# Substitutions in a minibinder against a Streptomyces TIGR04255 family protein

Target, a TIGR04255 family protein from Streptomyces: MARRAPITCTTRSTMQPRHRANIAIGGPLVGRLEFALDELSIVIRGAFMPHTFSPGWLASGQLISEDDLSTSSVEVISSNLTVFICGAFRVQVMPEVLQISTSDLAEIERARDLVIGILRSLPYAPTSKMGLNRSVHFTPGSEEEWHAIGDHLAPKEPWEEQGILNLPGMLNVTLQGVRPDKYGGFVQVQVQPSAKIPSSVYVAINDHFDLTLVDSQPEQRGPQFQALSPESGELTVDKTSVALEILTNEWNSFNQRAHKAIEFVAGLGGGKRS

Starting minibinder, 66 residues: GLTMAEVDARLAELFRNNPELRRAVRKLTDSQRTAFLQLAEIQADDLDEQEVQFNLFFIIWDLLDD

This is the structural model for those sequences.
């Protein structure tokens, strides 16, 4: 794995980490990963009105608690971007995108439920795509394990032997696979040397769903709304119902895949992980 | 606020290690690029550069894939 040049997007301090250190403390470290900077997010591509989103609006629909409302913090509410924090959740809305994220893994079920509640509150908003995302940094047990992860993902010996690269290192591997379910889209995994934590590994998992490419067995869905687009004459599927179905039925599969991907990458270091 | 030249300069710096994202973000509308910069700067309070780029890459890719 290659050393990254010191790159900071801003001069801002990172002295205030959130809830990421406790994952490794719950028992013996043997056979467990030590996580840092852990995040989960849900992204919906659709049509939204950012200025109509607020902590008060979520609370009025009983989507967040009164405590979440009373401690909420609004960064911006405008026609082009709304961003606020309520409880463990960051809510980010653009005209084309809704994103809910949390760095508190105890809250991931509530994050899913919040998105479900928002989508049910907006039954006519067109949706077209959804992403379920997990990203982590983890520190291997040694520098040798850190290098071994990079060597397994991007074998470097041929490049050095041919004199093409001196002291080569892996900077990024991105792999994409076909979805294992009936939904359209893809599954993607990225692995990089951590830009923030020395001798650490960044892993990002994206379960991408194209809501327009669902299994075309209409009789199994019952009499669902299907309408022709006037401009194209194409049938439209109730894509919000598909997003809700995925959030209900594929949530555990996503979390298991993300965990499996992280364990697989960590295991490439050659250390014993049980 | 910011001019589009200032917005685009900050976005180019944010994506300096990701040429594909730099090229893709230039294809977006002015309002989209302005919103993405604002979003990225807000996210940077809690997220690292790799997480910000990953989140924005997914969104930008979907917007361009019509």
């Amino acid at each position: 794995m290659a050393r990254r040049a010191p790159i900071t997007c801003t001069t801002r301090s990172t002295m205030q980490p959130r809830h990421r250190a406790n994952i490794a403390i719950g028992g013996p470290l043997v056979g467990r990963l030590e996580f840092a900077l852990d995040e989960l997010s849900i992204v919906i591509r659709g049509a939204f009105m950012p200025h109509t989103f607020s902590p008060g609006w979520l609370a009025s629909g009983q989507l967040i608690s009164e405590d979440d409302l009373s401690t909420s913090s609004v960064e911006v509410i405008s026609s082009n971007l709304t961003v606020f924090i309520c409880g463990a959740f960051r809510v980010q809305v653009m005209p084309e995108v809704l994103q809910i994220s949390t760095s508190d893994l105890a809250e991931i079920e509530r994050a899913r439920d919040l998105v479900i509640g928002i989508l049910r509150s907006l039954p006519y908003a067109p949706t077209s795509k959804m992403g379920l995302n997990r990203s982590v940094h983890f520190t291997p047990g040694s520098e040798e394990e850190w290098h071994a992860i990079g060597d397994h993902l991007a074998p470097k010996e041929p490049w050095e032997e041919q004199g093409i690269l001196n002291l080569p290192g892996m900077l990024n591997v991105t792999l994409q696979g076909v979805r294992p379910d009936k939904y359209g889209g893809f599954v993607q995994v990225q692995v990089q040397p951590s830009a923030k934590i020395p001798s650490s590994v960044y892993v990002a998992i994206n379960d991408h769903f194209d809501l327009t490419l669902v299994d075309s067995q209409p009789e199994q869905r019952g009499p669902q709304f299907q309408a022709l687009s006037p401009e194209s004459g194409e049938l439209t599927v109730d894509k919000t119902s598909v997003a809700l179905e995925i959030l209900t039925n594929e949530w555990n599969s996503f979390n298991q895949r993300a965990h499996k991907a992280i364990e697989f990458v960590a295991g490439l270091g050659g250390g014993k992980r049980s | 606020g910011l001019t589009m030249a200032e917005v685009d300069a900050r976005l180019a710096e944010l994506f300096r290690n990701n040429p594909e994202l730099r090229r893709a973000v230039r294809k977006l509308t002015d309002s989209q690029r302005t919103a993405f910069l604002q979003l990225a700067e807000i996210q940077a309070d809690d997220l690292d550069e790799q997480e910000v780029q990953f989140n924005l890459f997914f969104i930008i890719w979907d917007l361009l894939d019509d």

The site lay mostly on the target's β-strands. Binder helix 3 rested against target L81, V83 and Q92, while helix 4 ran from the target's 194–196 loop, across V43 and N206, to R45 and K129. All structures and binding effects here were computed rather than measured, and may be mistaken.

## Q to E at position 50

Under Q to E at position 50, predicted affinity for the target went down. In helix 4, binder Q50 had hydrogen-bonded to target Q192 and the backbone of P193 and A195, and lay against S194, A195 and Y202. Glutamate has a similar shape but cannot donate hydrogen bonds, which may have disrupted this network. The design could not be placed reliably on the target, so its contacts were unknown.

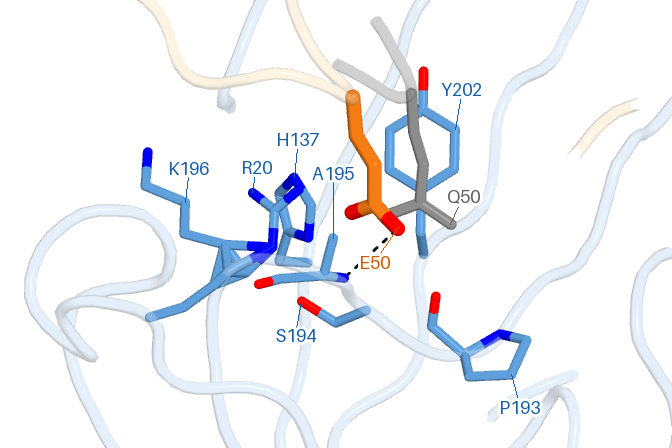
Q to E at position 50, with the old side chain gray, the new one orange, and target residues including P193, A195 and Y202 blue. Each close-up shows one of several predicted models, with close polar atoms joined by dashes; the description keeps to bonds found in a majority of the models.

## D to F at position 62

Once D to F at position 62 was introduced, the modelled interaction strengthened. This helix 4 residue gave up a salt bridge to target K129 but kept its backbone hydrogen bond to R45, and the new ring settled among target V43, I44, R45, K129, M130 and H208. The broader packing apparently outweighed the lost charge pair. This design became the running best.

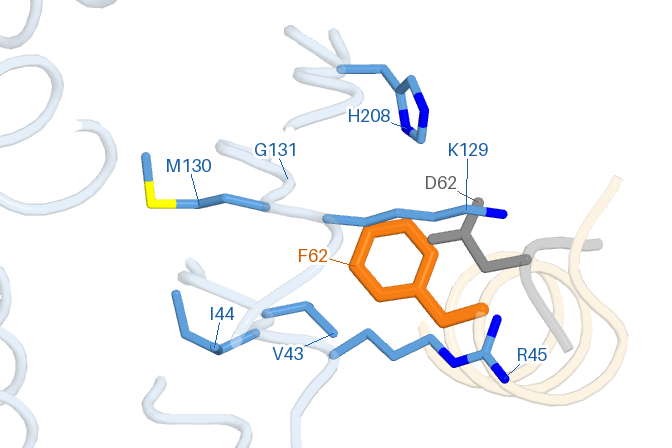
D to F at position 62, with target V43, I44, R45, K129, M130 and H208.

## L to K at position 63

With L to K at position 63, the binder was predicted to bind worse than the running best. Binder L63, late in helix 4, had rested on target E96 and V97. Lysine exchanged that packing for a salt bridge to E96, which probably did not repay the loss of nonpolar contact.

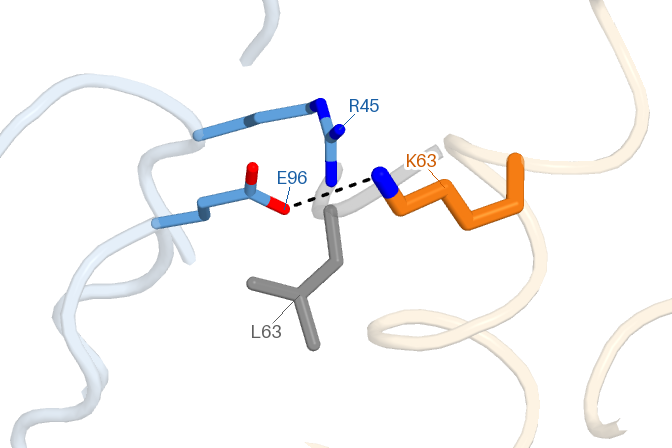
L to K at position 63 near target R45 and E96, with the old binder laid onto the new pose.

## L to Q at position 39

Next to the running best, the design with L to Q at position 39 was computed to bind worse. Binder L39 in helix 3 had touched both target L81 and Q92, whereas glutamine kept only L81. A polar amide is costly to withdraw from water, and this one found no hydrogen bond on the target, a plausible reason for the decline.

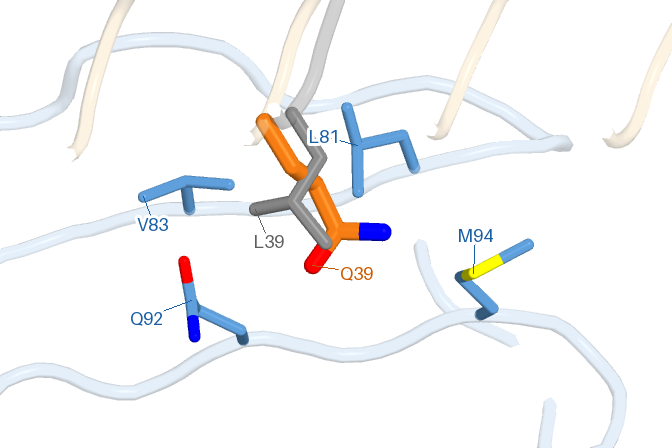
L to Q at position 39, with target L81, V83, Q92 and M94.

## L to F at position 39

L to F at position 39 was expected to leave affinity about the same. Like leucine, phenylalanine reached target L81 and Q92, suggesting that a larger hydrophobic group fitted here without adding much. The running best kept L39.

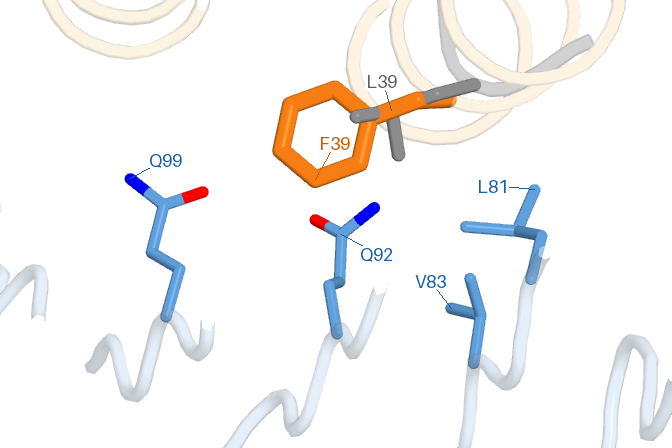
L to F at position 39, with target L81, V83, Q92 and Q99.

## Q to E at position 50, alongside F62

When Q to E at position 50 was made in the binder carrying F62, predicted affinity decreased relative to the running best. The binder shifted on the target. Glutamate held on to target A195 but lost the hydrogen bonds to Q192 and the P193 backbone, along with the packing against S194 and Y202. A proline backbone can only accept hydrogen bonds, which supports the inference that position 50 needed a donor.

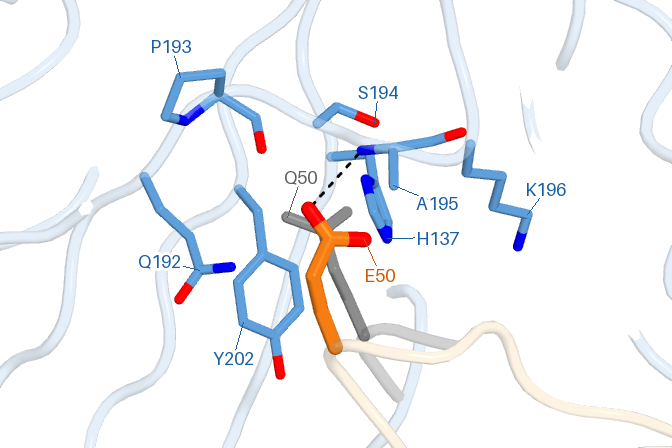
Q to E at position 50, with target Q192, P193, S194, A195 and Y202.

## D to Y at position 46

Under D to Y at position 46, computed affinity went up. At the end of helix 3, aspartate had formed a salt bridge with target R90. Tyrosine instead hydrogen-bonded to target E75 and leaned on I85, so its hydroxyl and ring seemed well matched to a partly acidic, partly nonpolar patch. Nearby, binder Q43, L47 and D48 gained packing against target Q92, R90 and H137, respectively. Y46 joined F62 in the running best.

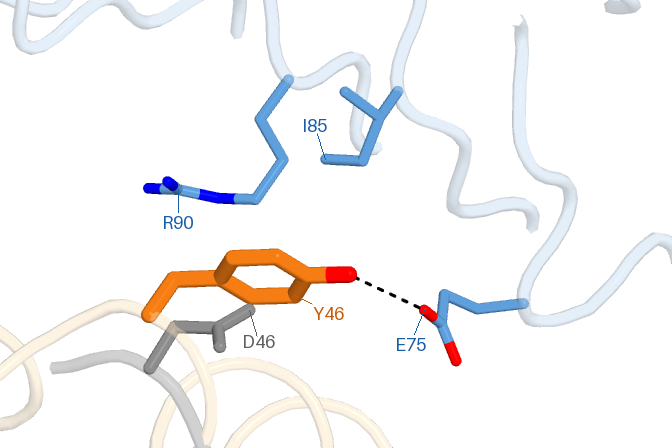
D to Y at position 46, with target E75, I85 and R90.

## L to E at position 63

Once L to E at position 63 was introduced, the predicted interaction weakened. In the running best, leucine lay against target M94, E96 and V97. Glutamate formed a salt bridge with target R45, but it lost that packing and brought a negative charge close to E96. Since lysine had also fared worse, lost hydrophobic contact was a likelier common cause than the sign of the charge.

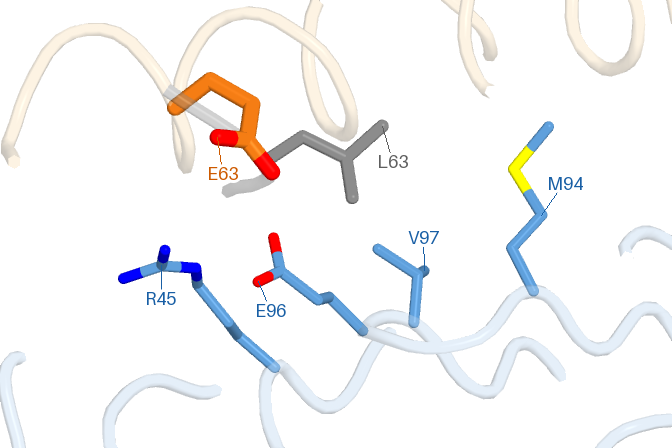
L to E at position 63, with target R45, M94, E96 and V97.

## L to H at position 63

As for L to H at position 63, the binder ended up with far weaker predicted binding. Histidine touched target E96 but no longer M94 or V97, and binder Q43, Y46 and L47 also lost packing. A flat, polar ring was apparently a poor substitute for leucine, although the contacts did not establish why the penalty was so large.

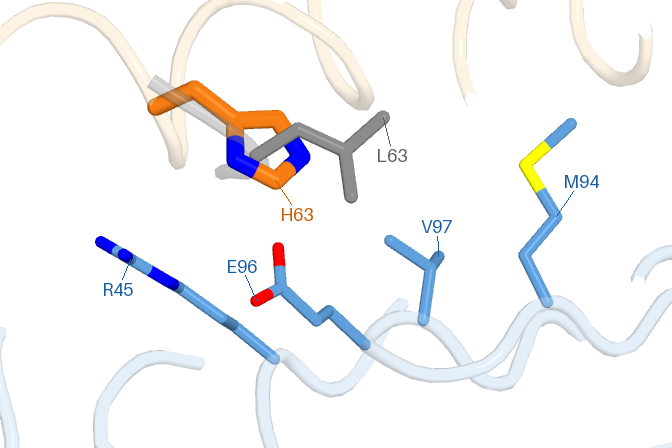
L to H at position 63, with target R45, M94, E96 and V97.

## L to F at position 47

Next to the running best, the design with L to F at position 47 was predicted to bind far worse. In the loop between helices 3 and 4, either side chain met target E39 and R90, but the neighboring binder D48 lost its packing against target H137. The bulkier ring may have disturbed the loop, though so small a change in contacts left the large drop mostly unexplained.

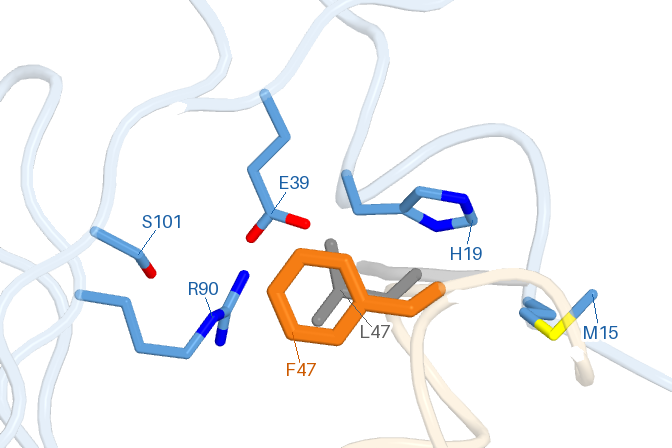
L to F at position 47, with target M15, H19, E39, R90 and S101.

## L to K at position 39

L to K at position 39 was expected to lower affinity sharply. Leucine had sat against target L81 and Q92, but no dependable bound arrangement emerged with lysine. Burying a charge there was presumably costly, in keeping with the tolerance for phenylalanine and the decline with glutamine.

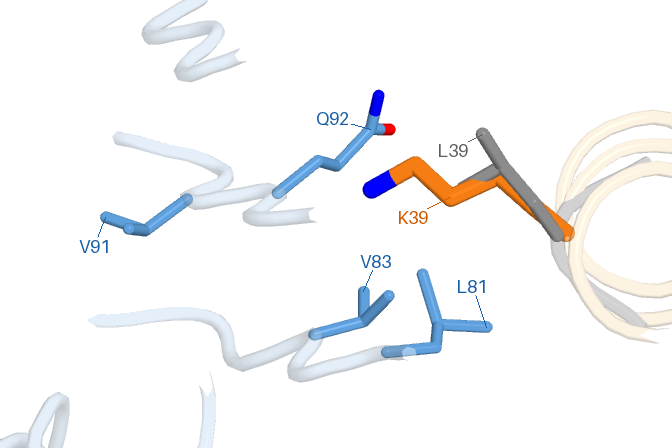
L to K at position 39 near target L81, V83 and Q92, with the variant laid onto the earlier design's pose.

## D to E at position 48

With D to E at position 48, modelled affinity decreased greatly relative to the running best. This loop aspartate had hydrogen-bonded to target H137 and lain against H137 and K196. Glutamate kept only K196, while binder E51 took up a hydrogen bond to H137. Because the charge was unchanged, the extra methylene group probably put the carboxylate out of position.

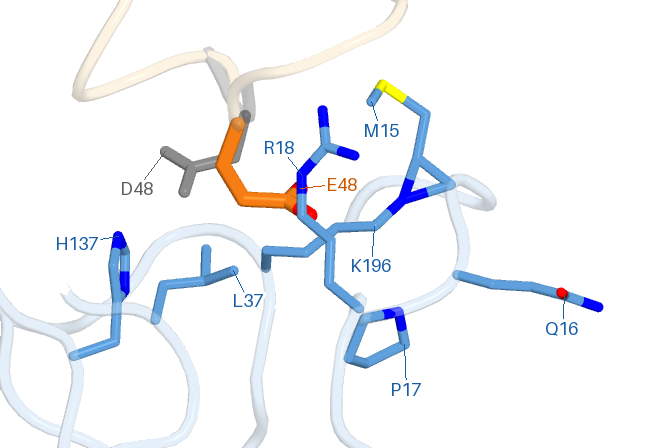
D to E at position 48, with target residues including L37, H137 and K196.

## W to G at position 61

Under W to G at position 61, predicted affinity went up. The helix 4 tryptophan had touched target F186 and H208, whereas glycine made no persistent contact with the target. The contacts did not explain the gain, and glycine usually destabilizes helices, though the large indole may have crowded the interface. G61 was carried forward with Y46 and F62.

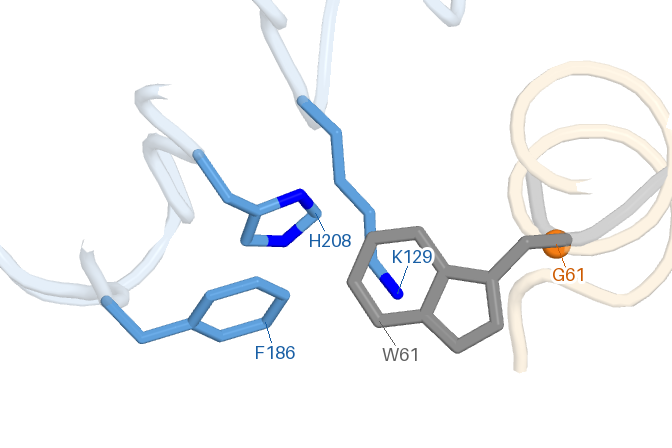
W to G at position 61, with target K129, F186 and H208.

## Q to V at position 50

Once Q to V at position 50 was introduced, the computed interaction weakened greatly. Valine retained only packing against target A195, losing all of glutamine's hydrogen bonds, and binder Q43 and L47 lost contacts too. Short and nonpolar, valine offered neither the reach nor the amide that this site appeared to need.

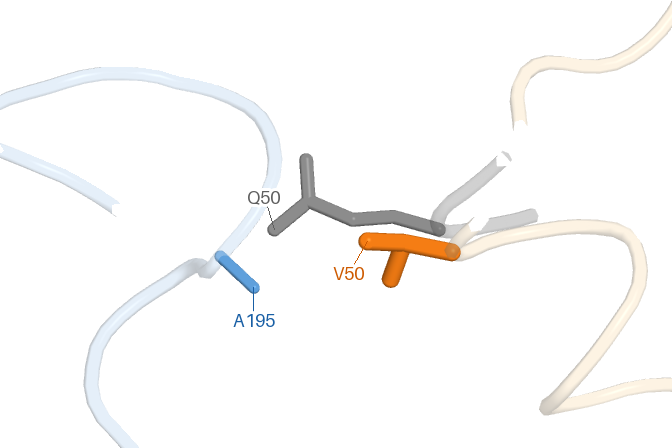
Q to V at position 50 near target A195, with the old binder laid onto the new pose.

## F to I at position 58

As for F to I at position 58, the binder was predicted to bind better. In the running best, this helix 4 phenylalanine touched only target N206. Isoleucine kept N206 and added V43 and N133, suggesting that a compact, branched side chain fitted the strands more closely. Elsewhere, binder E51 gained a hydrogen bond to target S135, and binder D48 lost a salt bridge to target K196. I58 was kept.

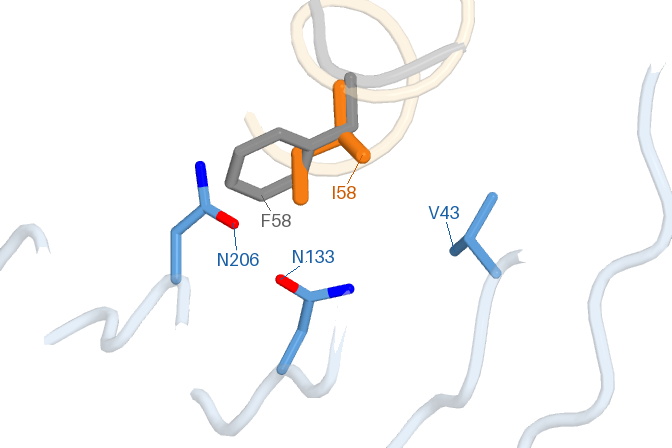
F to I at position 58, with target V43, N133 and N206.

## The final design and what the target favored

The best design combined D to Y at position 46, F to I at position 58, W to G at position 61 and D to F at position 62. It was predicted to bind far better than the start, with a confidently modelled interface.

Final sequence: GLTMAEVDARLAELFRNNPELRRAVRKLTDSQRTAFLQLAEIQADYLDEQEVQFNLFIIIGFLLDD

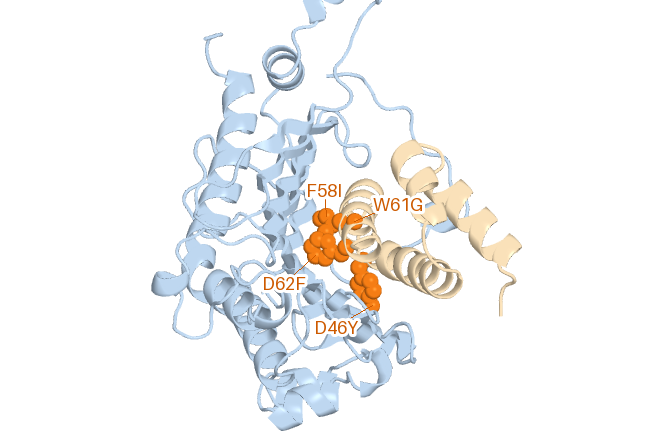
The final complex, with the target pale blue, the binder pale orange, and side chains that differ from the start as orange spheres.

Along binder helix 4, the predictions favored hydrophobic side chains fitted to the target surface: isoleucine at 58 over V43 and N206, phenylalanine at 62 among R45, K129 and H208, and leucine at 63 against M94 and V97. In helix 3, they favored leucine or phenylalanine at 39 beside target L81, and tyrosine at 46 spanning target E75 and I85. Between these patches, they preferred leucine at 47 and two polar anchors, aspartate at 48 for target H137 and glutamine at 50 for target Q192 and the adjoining backbone.

The predictions argued against polar or charged residues at binder positions 39 and 63, even where one at 63 formed a salt bridge. They also disfavored losing the amide at 50, lengthening the acid at 48, and placing bulky rings at 47, 58 or 61.